Client: The target is a chorismate mutase from Gammaproteobacteria: MRNVFLLLICLFMSHSSFAANYAEDTFQAINERLSYMKDVALFKAQKGAPVEDVERERVVLDKAKEEAAGHGVDPTSVSDFFSAQISAAKAIQFRYRADWLSDADALKQSARDLQAEVRPALLKLGDAIIIAIADKLKNEGPFTDAERDLFNDTLTIENLSQRDKDMIFQALKQIRLQQ

The starting design is a 63-residue minibinder: DDEDDDDEKEEAYQQLERILIMLIKIYIEVEDSGDDDDDTKEALEFLEEMMQFVYALRRAVLS

The two are predicted to dock like this:
């Protein structure tokens, strides 16, 4: 009896590990993309460049809407999500800059190479997020509160606040396929 | 004339960003103090209001 129970638990756990998890894939891509904001903040600090670039943000948002449409996602429905993600990325960068005000050696840190590693990764992950969202919507329907705990457990980047996470998740629930 | 205005706006934008970073630093230190009394909550609310004001003013400088 006990040995059969343990075998069933192991089989169930093994079976679950092969199941696609479109929501988790989306959340991991968001978290990984945000992980590069420390490197971006350090580069900007070392150059004396501002954290915020409003014109670039507009270009990023417009491009993200075009990419969403290209994957059959309603481009109007993604605006709040990309705005929340841009806002979270800025918040992380500002918080690192604030942390470094009291750390005389902070600006001497090594970062991942902006041109060779960071920028290509940000582009790739931007595309991956849109593709993962499209796959989630097509296979499982919209994001709902059922995924909130998984979202909160997956987004673990330093200097990302619960308020930032809540804004991203609420906006993620608004995303729809084109009809 | 327009060129001088643009230089002054850019400098103000960057100075307001520095102020914003300092306010964020203070907010983090107050929050990290671990205090959960009414004075601490009022300080965090005031700092949040000031950060929102500085952020809005910084955006207005560009327009």
């Amino acid at each position: 009896m006990r040995n059969v129970f343990l075998l069933l638990i192991c089989l169930f756990m093994s079976h679950s590990s092969f199941a696609a998890n479109y929501a988790e894939d989306t959340f991991q891509a968001i978290n990984e993309r945000l992980s590069y904001m420390k490197d971006v903040a350090l580069f900007k600090a070392q150059k004396g460049a501002p954290v915020e670039d409003v014109e670039r943000e507009r270009v990023v948002l417009d491009k993200a809407k075009e990419e969403a449409a290209g994957h059959g996602v309603d481009p109007t429905s993604v605006s709040d999500f990309f705005s929340a993600q841009i806002s979270a990325a800025k918040a992380i960068q500002f918080r690192y800059r604030a942390d470094w005000l009291s750390d005389a050696d902070a600006l001497k840190q090594s970062a991942r190479d902006l041109q060779a590693e960071v920028r290509p990764a940000l582009l790739k992950l931007g595309d991956a997020i849109i593709i993962a969202i499209a796959d989630k919507l097509k296979n499982e329907g919209p994001f709902t509160d059922a995924e909130r705990d998984l979202f909160n457990d997956t987004l673990t980047i330093e200097n990302l606040s619960q308020r930032d996470k809540d804004m991203i998740f609420q906006a993620l629930k608004q995303i729809r396929l084109q009809q | 004339d327009d060129e001088d205005d643009d230089d002054e706006k850019e400098e103000a934008y960057q100075q307001l960003e520095r102020i914003l970073i300092m306010l964020i630093k203070i907010y983090i230190e107050v929050e990290d103090s671990g205090d959960d009394d009414d004075d601490t909550k009022e300080a965090l609310e005031f700092l949040e209001e000031m950060m929102q004001f500085v952020y809005a003013l910084r955006r207005a400088v560009l327009s």

How does it sit on the target?

Consultant: The binder's first helix lays Leu20, Ile21, Ile24, Lys25 and Ile28 along the target helix spanning Phe94 to Ser102. Binder Tyr13 and Glu17 reach the target loop at Pro50 to Glu52. From the second helix, Tyr55, Arg58 and Arg59 converge on target Glu52, while Glu48 pairs with target Arg163. All the structures and binding effects discussed here are computed, and would need experiments to confirm them.

Client: The first step is I24L/Y55I. Binder Ile24 touches target Phe94, Arg95 and Ala98, and Tyr55 hydrogen-bonds to target Glu52 and Lys90. Does the pair weaken binding?

Consultant: Yes, it is predicted to. The variant has no reliable placement, so its contacts are unknown. Altered shape at 24 or lost hydrogen bonds at 55 could be responsible.

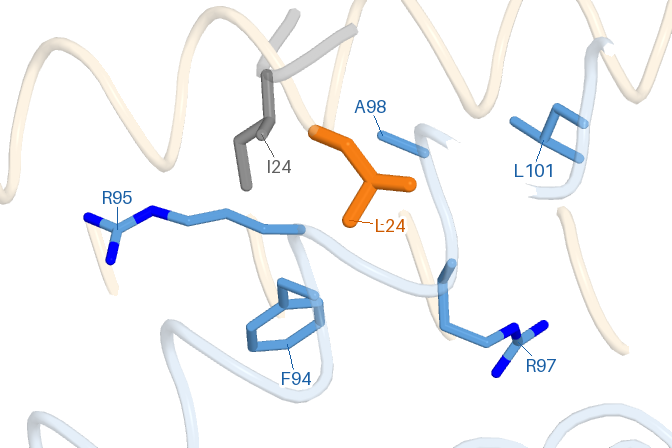
I24L beside target Phe94, Arg95 and Ala98, with the old side chain gray, the new one orange and target residues blue. Only one of the repeated predictions is pictured each time, with dashes for its possible hydrogen bonds; only those that persist from model to model count as bonds in the text.

Client: Binder Glu17 lies against target Pro50, Val51 and Phe94 and hydrogen-bonds to the Val51 backbone, while binder Leu20 touches Phe94. Would you expect E17K/L20I to bind less well?

Consultant: Yes, weaker binding is expected, and no convincing pose emerges. Reversing the charge may disrupt the backbone bond, but the two edits cannot be separated.

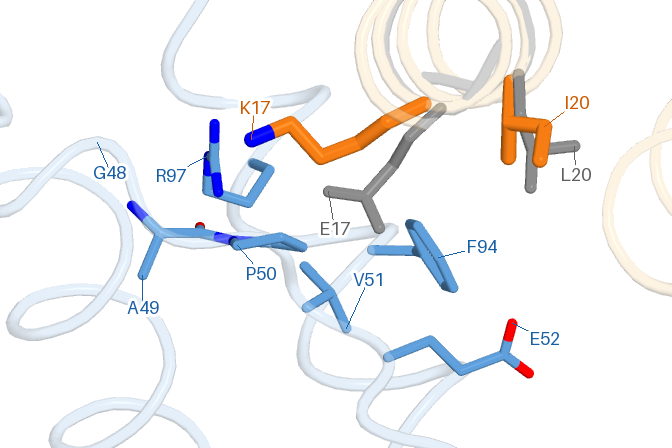
E17K/L20I laid onto the earlier pose, near target Pro50, Val51, Glu52 and Phe94.

Client: Does L20H, replacing that same leucine against target Phe94, cost us any binding?

Consultant: No, it brings a large predicted gain and becomes the parent sequence. His20 still touches Phe94. Elsewhere, binder Leu62 gains target Val54, binder Ile28 and Tyr55 lose target Arg95 and Glu52 respectively, and binder Glu17 comes near the like-charged Glu52. A compact polar ring may suit Phe94, though these contacts hardly explain so large a gain.

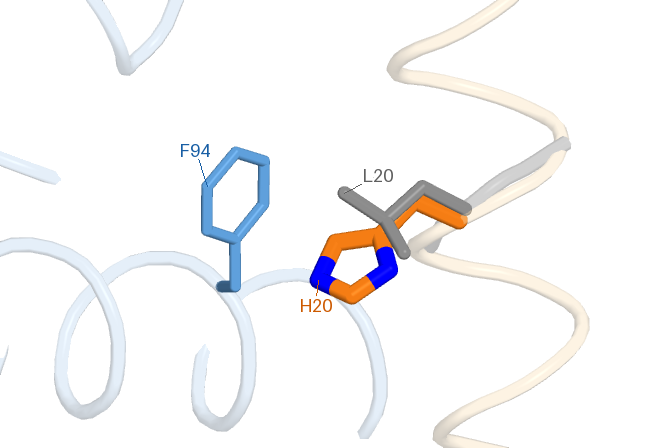
L20H beside target Phe94.

Client: Can you tell me whether H20M, replacing the ring that now meets target Phe94, damages the interface?

Consultant: Yes, predicted binding suffers greatly, and the binder's position becomes uncertain. Flexible methionine probably cannot reproduce histidine's flat shape and polarity.

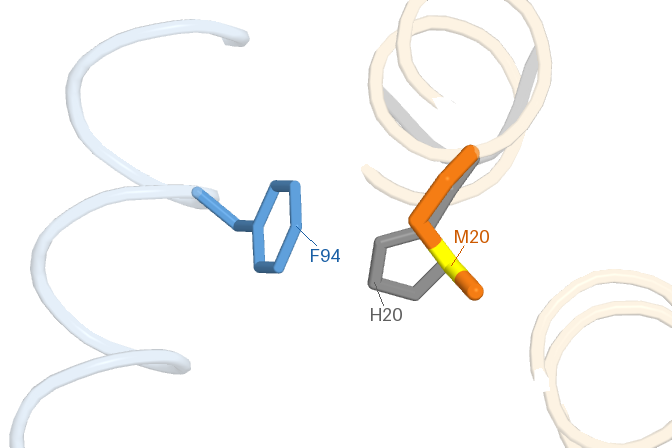
H20M beside target Phe94.

Client: Binder Ile21 nestles among target Phe94, Arg97, Ala98 and Leu101, and binder Glu48 began with a salt bridge to target Arg163. Does I21V/E48R weaken binding?

Consultant: Yes, severely in the prediction, with no dependable pose. Valine may underfill the patch, or the new arginine may repel Arg163; neither edit is isolated here.

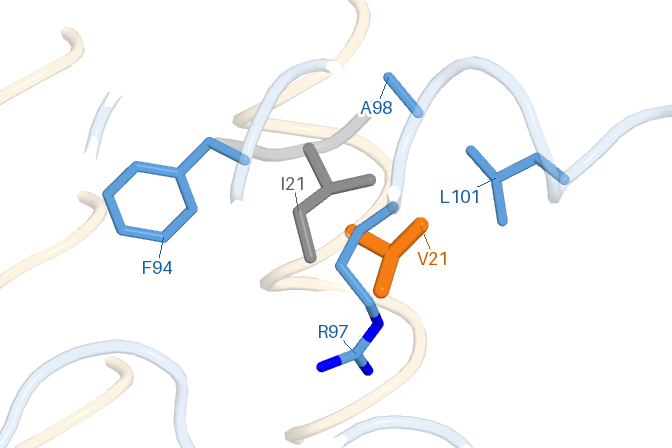
I21V among target Phe94, Arg97, Ala98 and Leu101.

Client: H20F swaps the histidine against target Phe94 for another aromatic residue. Is it expected to bind less well than the parent sequence?

Consultant: Yes, far weaker binding is predicted. Phe20 keeps the Phe94 contact, and binder Glu17 is no longer close to the charge of target Glu52, so the contacts do not explain the drop. Aromaticity alone seems insufficient.

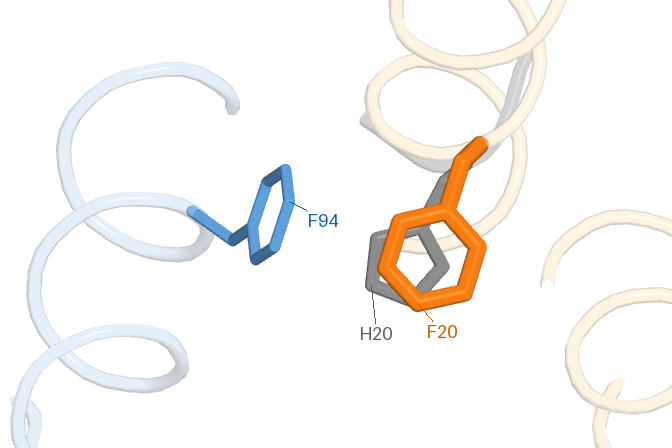
H20F beside target Phe94.

Client: Binder Glu17 now hydrogen-bonds to the backbone of both target Val51 and Glu52, and Ile24 still meets target Phe94, Arg95 and Ala98. Does E17D/I24V cost us anything?

Consultant: Yes, much of the predicted binding is lost, along with any clear placement. Both side chains lose a carbon, and aspartate may fall short of the loop despite keeping the charge.

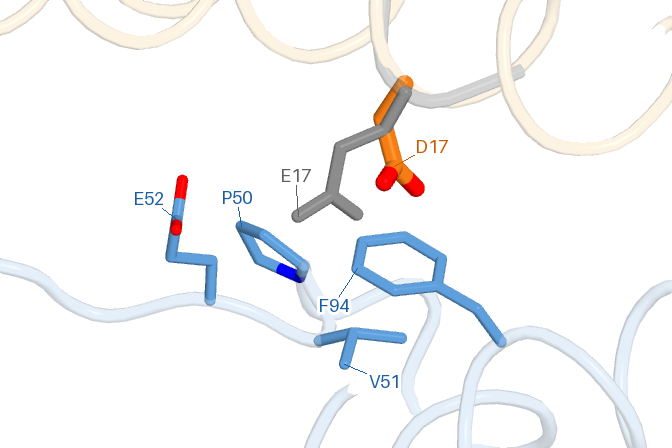
E17D laid onto the earlier pose, near target Pro50, Val51, Glu52 and Phe94.

Client: Does E17M alone, replacing the glutamate bonded to that target loop, damage the interface?

Consultant: Yes, modelled binding suffers badly, and no trustworthy pose remains. Methionine offers a long nonpolar chain but no carboxylate, suggesting that accepting hydrogen bonds from the backbone is central to Glu17's role.

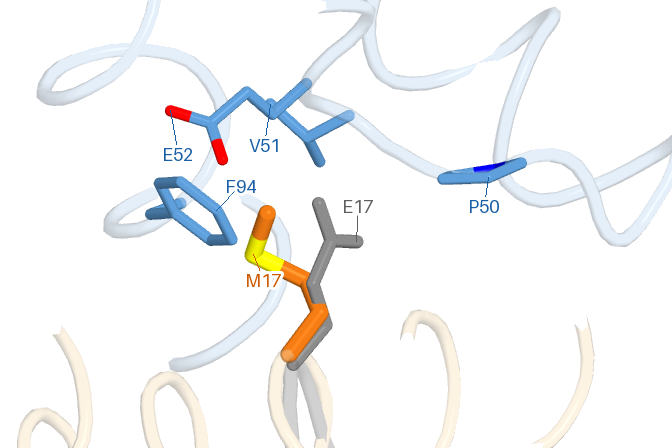
E17M laid onto the earlier pose, near target Pro50, Val51, Glu52 and Phe94.

Client: Binder Gln14 rests against target Pro50. Does Q14L weaken binding?

Consultant: No, it is predicted to strengthen it, and it joins L20H in the parent sequence. Leu14 touches the same proline, whose nonpolar ring probably suits a hydrocarbon side chain better than an amide.

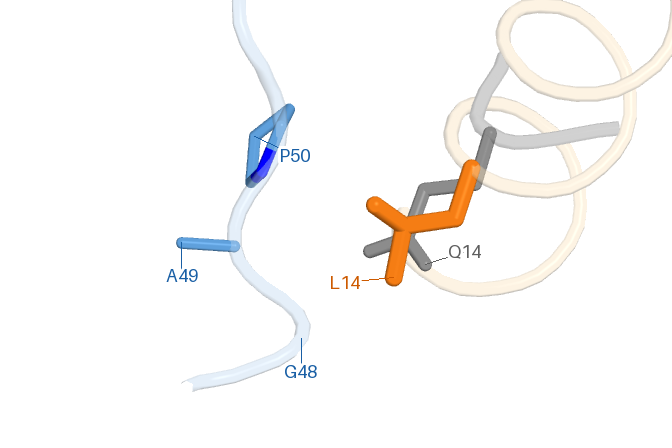
Q14L beside target Gly48, Ala49 and Pro50.

Client: H20L returns the histidine on target Phe94 to leucine. Would you expect it to bind less well than the new parent sequence?

Consultant: Yes, much weaker binding is expected. Leu20 touches Phe94, binder Tyr13 and Tyr55 gain hydrogen bonds to target Glu52, and binder Glu48 regains target Arg163. More contacts need not mean a better design, and the preference seems to lie with histidine itself.

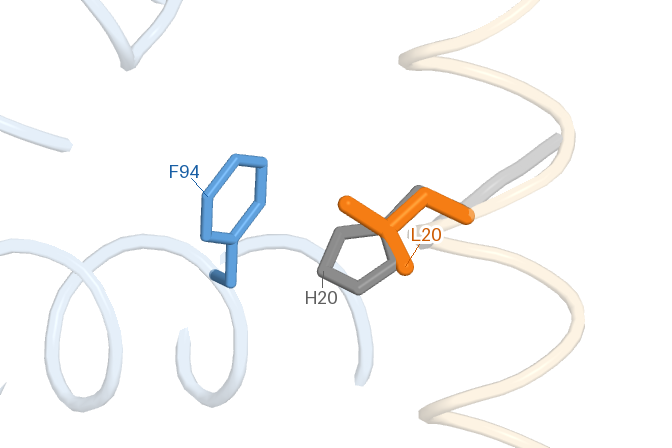
H20L beside target Phe94.

Client: Binder Tyr13 touches target Pro50 and hydrogen-bonds to target Glu52. Does Y13W cost us binding?

Consultant: Yes, computed binding falls. Trp13 lies against both residues without the hydrogen bond, and binder Arg59 is no longer near target Lys90. The bulkier ring may fit poorly beside this loop.

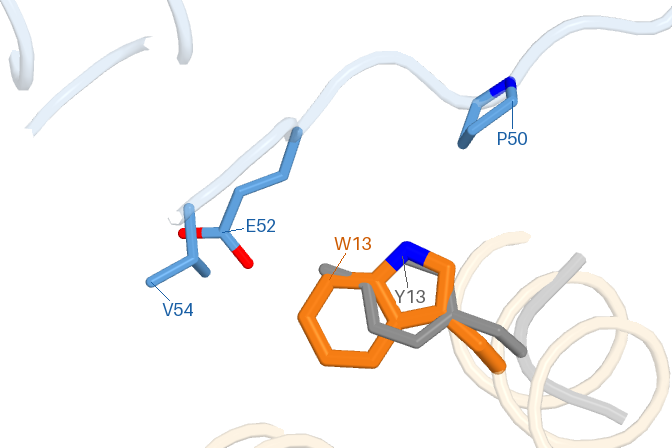
Y13W near target Pro50, Glu52 and Val54.

Client: Binder Met22 only grazes target Leu101. Can you say whether M22Y harms the interface?

Consultant: Predicted binding holds about level, and the parent sequence stays as it is. Tyr22 makes fuller contact with Leu101, but this peripheral spot seems to contribute little.

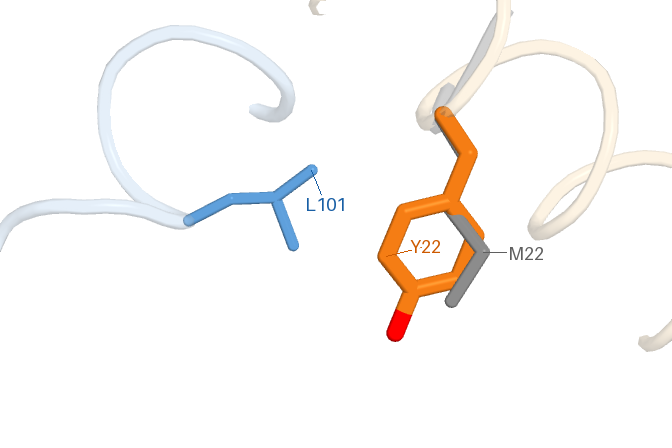
M22Y beside target Leu101.

Client: On the binder's second helix, Arg59 forms a salt bridge with target Glu52 and sits near the like-charged target Lys90. Does R59V weaken binding?

Consultant: Yes, according to the prediction. Val59 makes no lasting contact with the target, so the salt bridge was probably worth more than any relief from repulsion.

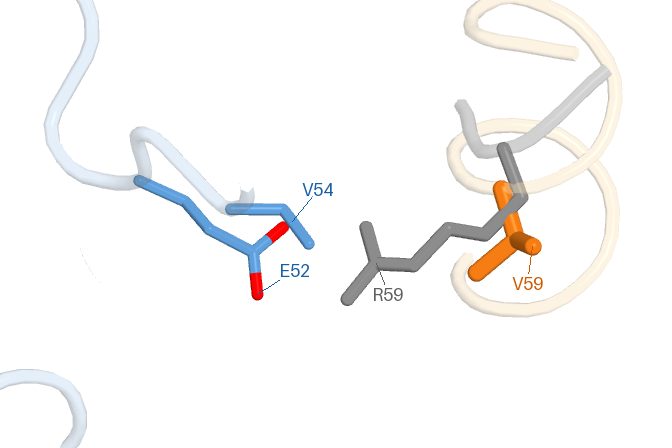
R59V near target Glu52 and Val54.

Client: Binder Lys25 lies across target Ala98 and Leu101 and hydrogen-bonds to target Ser102. Is the K25R variant expected to bind less well?

Consultant: No, comparable binding is predicted, and the edit is not carried forward. Arg25 makes the same contacts, presumably because both residues offer a long stem with a hydrogen-bond donor at the tip.

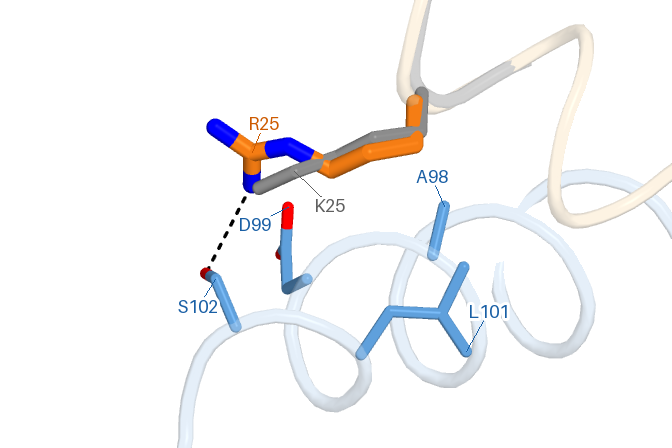
K25R near target Ala98, Asp99, Leu101 and Ser102.

Client: Binder Glu17 holds the target backbone at Val51 and Glu52, and Ile21 sits among target Phe94, Arg97, Ala98 and Leu101. Is there a cost to E17R/I21M?

Consultant: Yes, a large predicted loss, with no settled placement. Arginine cannot accept hydrogen bonds as glutamate does, which fits the other edits at 17, though Met21 may also contribute.

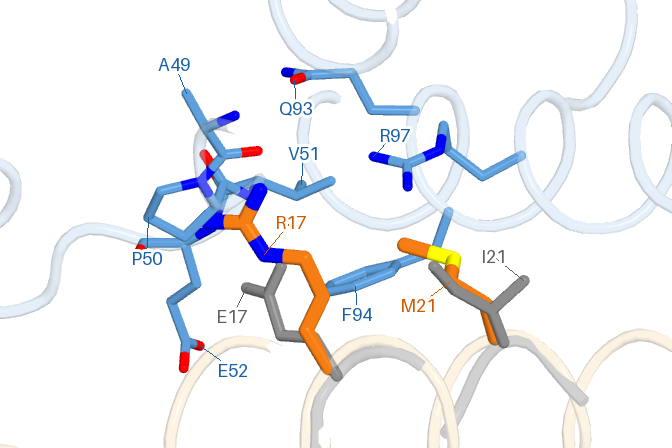
E17R/I21M laid onto the earlier pose, near target Pro50, Val51, Glu52, Phe94 and Arg97.

Client: Binder Tyr13 still contacts target Pro50 and Glu52, while Ile28 just brushes target Asp99. Does Y13L/I28K damage the interface?

Consultant: No, predicted binding benefits, and both edits enter the parent sequence. Leu13 has no consistent target contact. Lys28 lies along target Arg95, forms a salt bridge with Asp99 and hydrogen-bonds to Asn159. Those polar partners make lysine the plausible source of the gain, but neither edit appears alone.

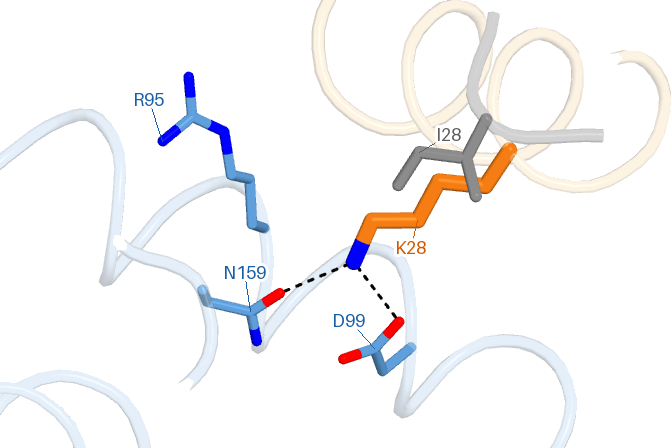
I28K among target Arg95, Asp99 and Asn159.

Client: Does I24V by itself, trimming the isoleucine against target Phe94, Arg95 and Ala98, weaken binding?

Consultant: No, modelled binding looks about the same, and the parent sequence keeps Ile24. Val24 retains Arg95 and Ala98 but loses Phe94, and binder Lys28 no longer rests on Arg95. This tolerance points toward Asp17 as the trouble in E17D/I24V, although the parent sequence differed then.

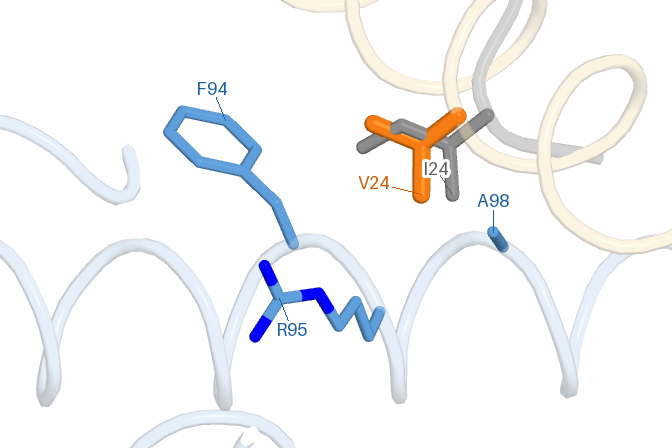
I24V beside target Phe94, Arg95 and Ala98.

Client: Which design comes out best overall?

Consultant: The one carrying Y13L/Q14L/L20H/I28K, which has a confidently modelled interface and is predicted to bind far better than the start: DDEDDDDEKEEALLQLERIHIMLIKIYKEVEDSGDDDDDTKEALEFLEEMMQFVYALRRAVLS

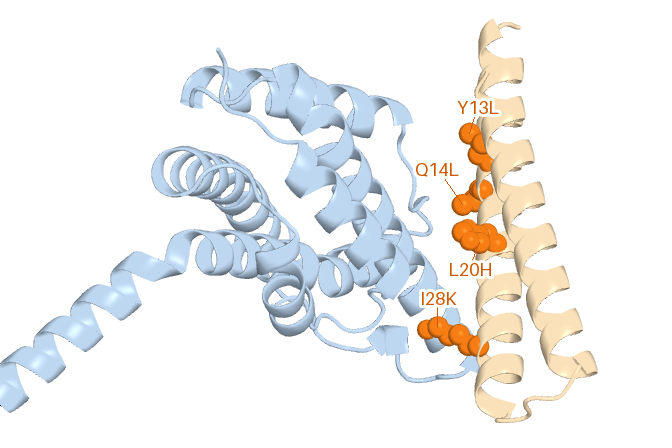
The final complex, with the target pale blue, the binder pale orange and the side chains changed by Y13L/Q14L/L20H/I28K as orange spheres.

Client: So what does this target want from a binder?

Consultant: The predictions most clearly favor glutamate at binder position 17, reaching the target backbone at Val51 and Glu52, and histidine at 20 against target Phe94. Around them they favor aliphatic side chains: Leu14 on target Pro50, and Ile21 and Ile24 on the target helix. Valine also serves at 24, while the case for Ile21 rests on its contacts and on paired edits.

Toward the edges, they favor long, positive side chains: lysine or arginine at 25 by target Ser102, Arg59 alongside Arg58 at target Glu52, and probably Lys28 at target Asp99. Binder Leu62 adds a nonpolar contact with target Val54.

They argue against replacing Glu17, putting leucine, methionine or phenylalanine at 20, enlarging 13 to tryptophan, or trading the salt bridge at 59 for valine.